A binder to this death domain-containing protein from Amphimedon queenslandica faced a mixed chemical problem. The site was largely helical, and its exposed hydrocarbon side chains, which favor burial, lay among acids and arginines, which are costly to bury without a partner.

Target sequence: MATPFVKESKRHQPLKIFDLDKILTLLKRHRFSSHRYYDLGLDLGLHSHTLHDIENKYYGDADRCLRECLIAWLLQRDSVMRGGPTYDALIQALRKMGANAVADGIEEDSKE

Starting nanobody: EVQLVESGGGLVQAGGSLRLSCVASGITDGITHMAWYRQPPGNERDWVATIIDEETFYADSVKGRFTVSRDNAKNTLYLQMNSLEPEDTATYYCWDLLRGIWGQGTLVTVSS

Residues were numbered sequentially along each chain, not by an antibody scheme. All structures and binding outcomes came from prediction rather than measurement.

In the starting model, the nanobody's W47, I52, F57 and L97 lay against a nonpolar patch formed by target I17, F18, L20, I71 and L75. Its D29 and E55 formed salt bridges with target R64 and R77, respectively. Each design was made from, and compared with, the best one so far, called the template.

The predicted effect of L97->D on affinity was strongly detrimental. This CDR3 leucine had packed against target I17, L20 and I71, with a backbone hydrogen bond to target R67. The aspartate design could not be placed reliably, probably because a charge was poorly suited to those nonpolar surroundings.

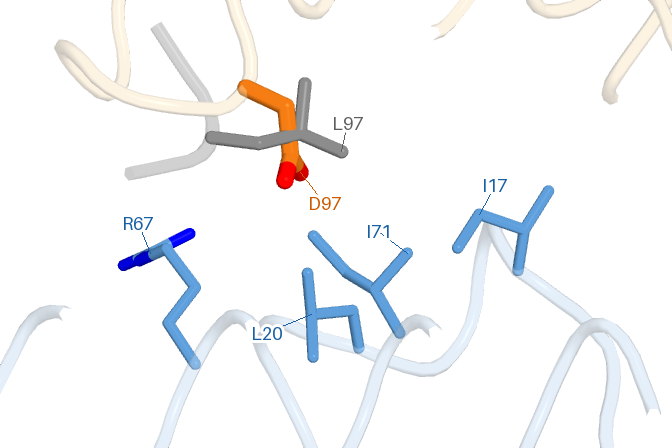
L97->D near target I17, L20, R67 and I71, with the old side chain in gray, the new in orange and target residues in blue. Throughout, dashed lines are the polar contacts of just the one model drawn; some don't hold up in repeat predictions, and the text doesn't count them.

The L97->F variant was expected to lose much of its affinity. Phenylalanine kept the position hydrophobic, yet no dependable binding mode emerged. The space between target I17, L20 and I71 apparently suited a branched chain better than a broad, rigid ring.

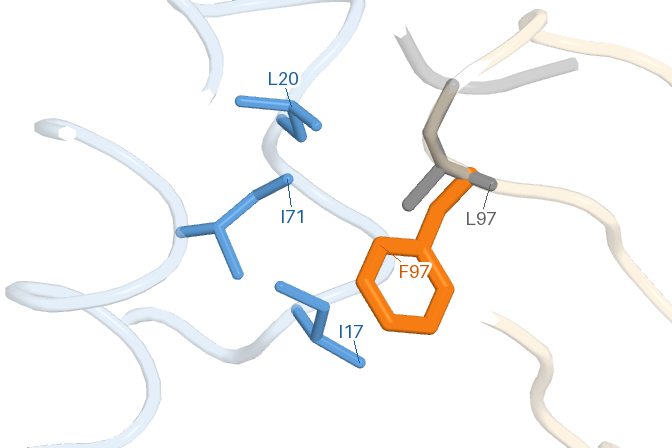
L97->F near target I17, L20 and I71.

W95->R/R99->H/G100->R was computed to be very unfavorable for binding. In the template's CDR3, W95 covered target L20 and D21, R99 lay against the like-charged target R64, and G100 grazed target R67. An arginine at 100 may have been repelled by R67, but with no trustworthy pose the edits could not be judged separately.

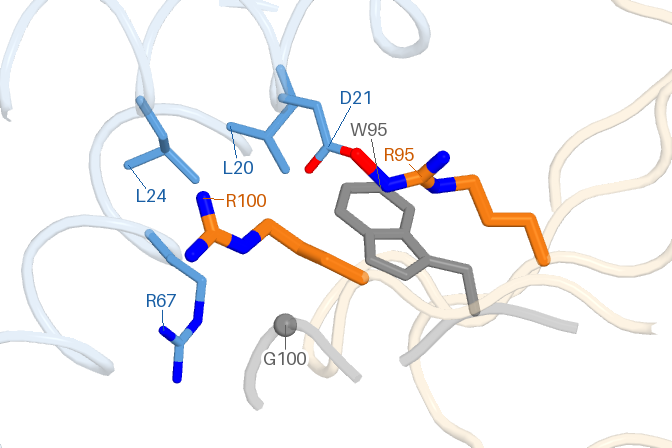
G100->R and W95->R near target L20, D21, L24 and R67.

D29->P/T50->P/G100->Y amounted to a large predicted setback. It removed the acid that paired CDR1 with target R64, put a backbone-constraining proline at the CDR2 position that brushed target I17, and added bulk beside target R67. Any of these could have left the complex as uncertain as it was.

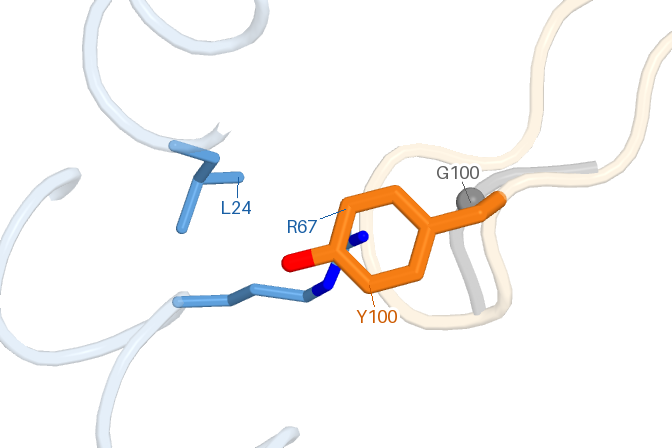
G100->Y, laid onto the template's pose, near target L24 and R67.

The I52->V/A59->W/G100->D change seemed to help predicted binding, and this design became the template. In CDR2, I52 had touched target I17, whereas the smaller valine packed against target I71 and L75. D100 formed a salt bridge with target R67, which glycine had scarcely reached, while neither alanine nor tryptophan at 59 held a steady contact. The gain could be assigned only to the three together.

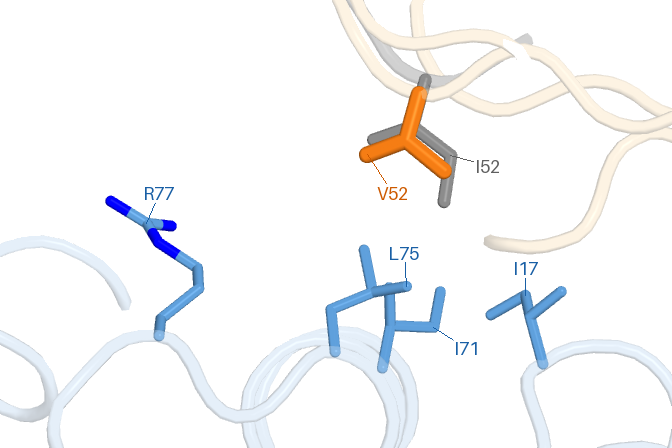
I52->V near target I17, I71, L75 and R77.

For L97->R, the modelled effect on affinity was severely detrimental. The leucine's contacts with target L20 and I71 gave way to an unresolved complex. A long cation, placed in a nonpolar recess next to target R67, appeared no more acceptable than the acid had been.

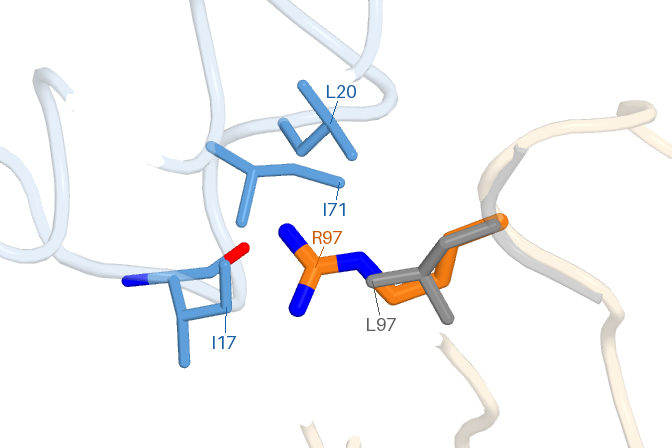
L97->R, laid onto the template's pose, near target I17, L20 and I71.

The W95->R/R99->Q/D100->Y variant was predicted to bind far more weakly. It gave up the tryptophan over target L20 and D21 and the salt bridge to target R67, and any relief of repulsion at target R64 did not compensate. No pose was credible, so the responsible edit remained unknown.

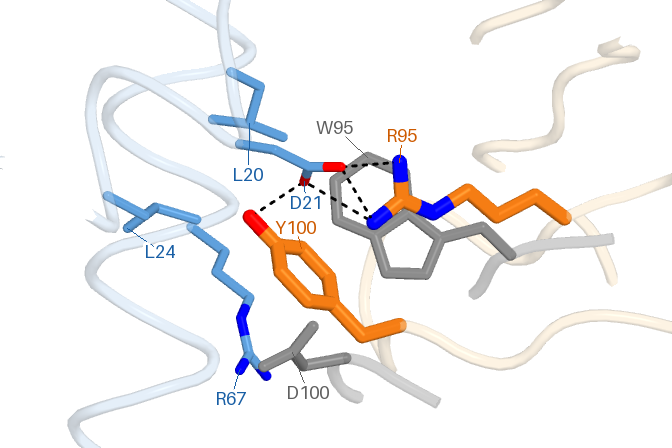
D100->Y and W95->R near target L20, D21, L24 and R67.

D29->Y/F57->T/L98->F was highly unfavorable in the prediction. It disturbed three regions: D29 had paired with target R64, F57 had covered target I17 and L75, and L98 had nestled among target Y58, R64, R67 and E68. Lost charge, lost nonpolar surface or added bulk could each explain why the model found no settled arrangement.

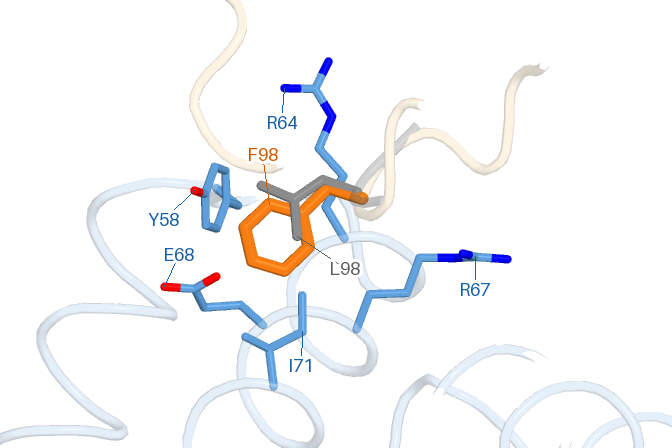
L98->F, laid onto the template's pose, near target Y58, R64, R67, E68 and I71.

W95->K was a predicted improvement and was carried forward. Tryptophan had simply rested on target L20 and D21, whereas lysine formed a salt bridge with D21. Satisfying that acid apparently outweighed both the lost packing and the nearness of target R67. Elsewhere, binder W47 gained contact with target I17 as F57 lost it, and binder H33 stopped packing against target E68. Arginine at 95 had appeared only alongside other edits, so its poor showing had not ruled out a positive charge here.

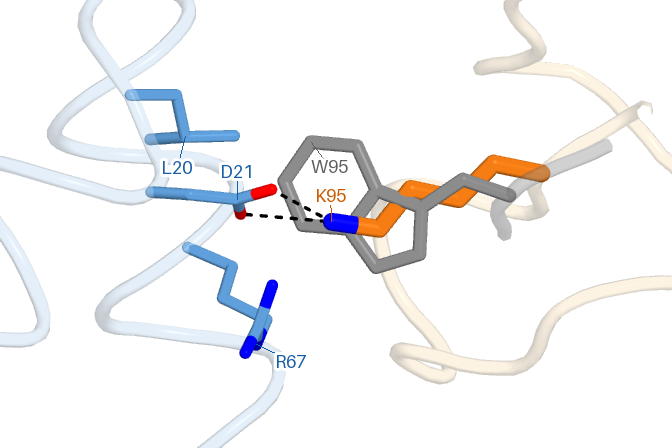
W95->K near target L20, D21 and R67.

The V52->T change seemed to hurt modelled binding badly. Valine had packed against target I71 and L75, but threonine made only glancing contact with target L75 and R77, and binder R99 no longer packed on target R64. Since the two side chains are nearly the same shape, the likely cause was a hydroxyl where the surface favored a methyl group.

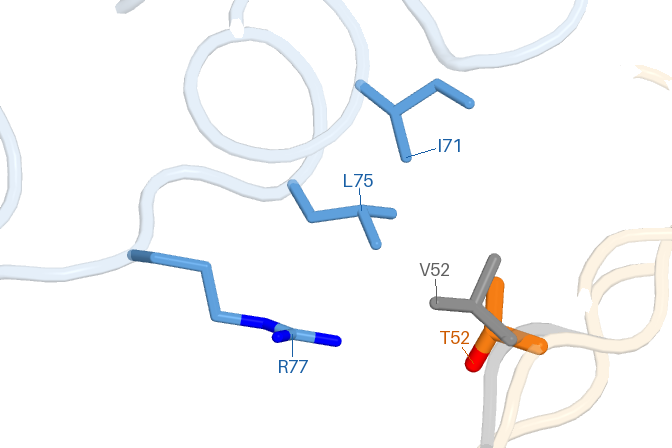
V52->T near target I71, L75 and R77.

The expected effect of L97->Q/L98->I/R99->S was strongly detrimental. These CDR3 residues had contacted target I71, Y58, R67, E68 and R64, and their replacements produced no convincing complex. Polarity at 97 was a plausible cause, although the altered branching at 98 and the shortening at 99 may have contributed.

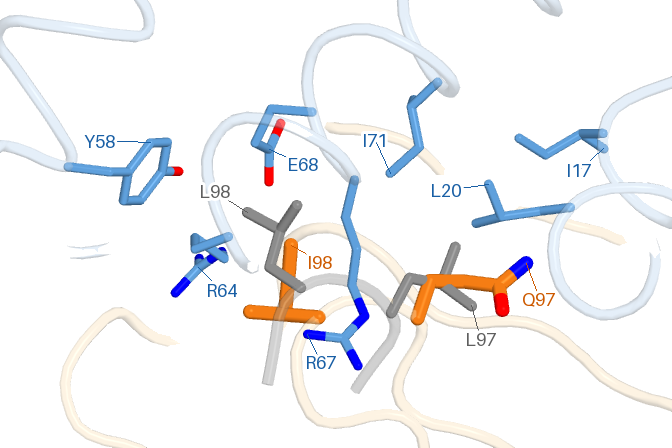
L98->I and L97->Q near target I17, L20, Y58, R64, R67, E68 and I71.

The V52->K/F57->I/L97->P variant was expected to lose a great deal of affinity. The nanobody adopted a different pose, with K52 against target I17 and F18, I57 against F18, and P97 against target D21. All three positions had left target I71 and L75, and the backbone hydrogen bond from 97 to target R67 was gone, suggesting that together they had set the original orientation.

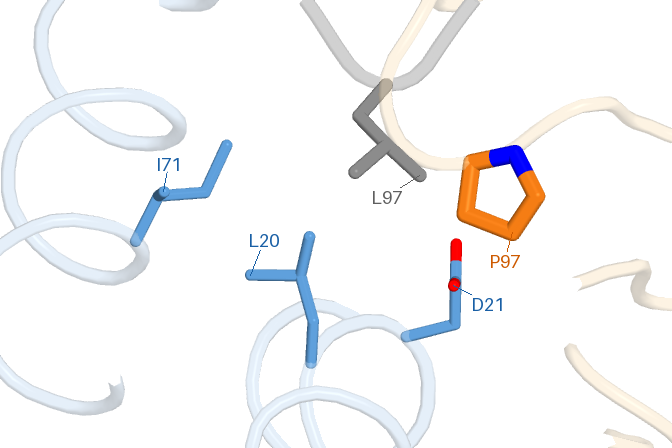
L97->P near target L20, D21 and I71.

T50->V was computed to be favorable for binding and gave the next template. Threonine had by then packed on target I17, and valine reached target F18 as well, its methyl presumably suiting that pair better than a hydroxyl. The binder's framework also engaged more fully: Y37 hydrogen-bonded to target D21, while W47 hydrogen-bonded to the backbone of target F18 and traded target I17 for L20. Binder H33 lost its hydrogen bond to target E68, and binder D100 was no longer close to the like-charged D21.

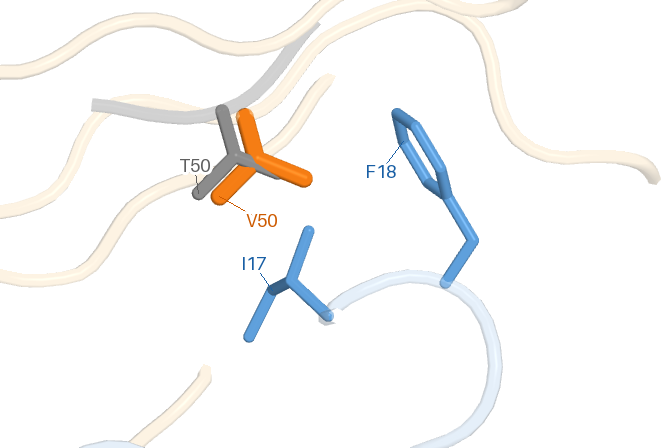
T50->V near target I17 and F18.

E55->L/Y58->M/K95->Y was a predicted setback. The salt bridges from E55 to target R77 and from K95 to target D21 were replaced by a faint leucine contact with target L75 and a tyrosine hydrogen bond to target R67. Binder position 58 remained marginal, and W47 lost contact with target L20. The missing ion pairs offered the simplest explanation, though their separate costs were unknown.

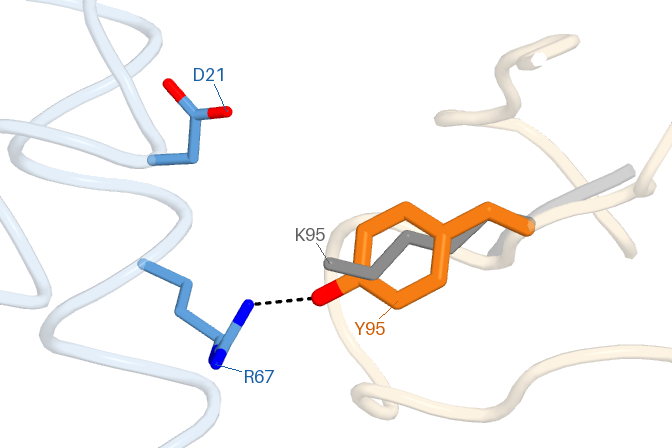
K95->Y near target D21 and R67.

The binder's Y58->V change seemed to do nothing to predicted affinity, and the template was kept. Tyrosine and valine alike only skimmed target F18, so this CDR2 side chain probably contributed little.

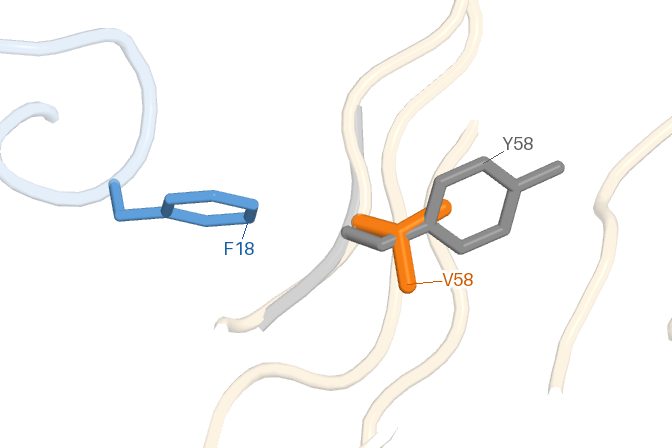
Binder Y58->V near target F18.

For D100->G, no appreciable effect on affinity was expected, and the template again stood. Glycine gave up the packing and salt bridge with target R67, perhaps cheaply because water competes well for exposed charges. This suggested that I52->V or A59->W had mattered more in the earlier triple edit, although the surrounding sequence had since changed.

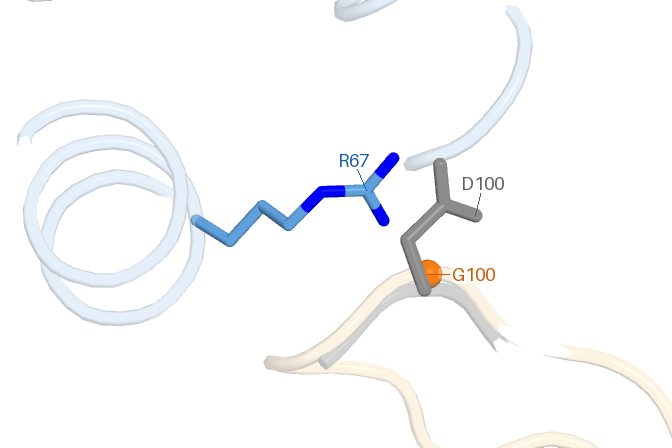
D100->G near target R67.

The best design overall carried T50->V/I52->V/A59->W/W95->K/G100->D. It was predicted to bind far better than the starting nanobody, through a confidently modelled interface in which W59 also packed against target F18.

Its sequence was: EVQLVESGGGLVQAGGSLRLSCVASGITDGITHMAWYRQPPGNERDWVAVIVDEETFYWDSVKGRFTVSRDNAKNTLYLQMNSLEPEDTATYYCKDLLRDIWGQGTLVTVSS

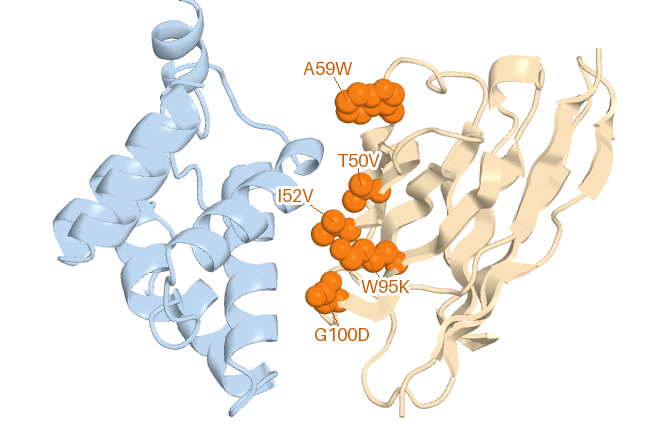
The whole final complex, with the target in pale blue, the binder in pale orange and side chains differing from the start as orange spheres.

Taken together, the predictions favored compact aliphatic side chains on the target's nonpolar patch: valine at binder position 50 against I17 and F18, valine at 52 against I71 and L75, and leucine at 97 against I71. They also favored lysine at 95, paired with target D21. Binder Y37, W47, F57 and L98, and the acids D29 and E55 facing target R64 and R77, completed the favored interface, though none was tested alone. Binder position 58 tolerated valine, and position 100 accepted glycine or aspartate, while larger residues there appeared only in poorer designs with several edits. The clearest things to avoid were a hydroxyl at 50 or 52 and a charge or aromatic ring at 97.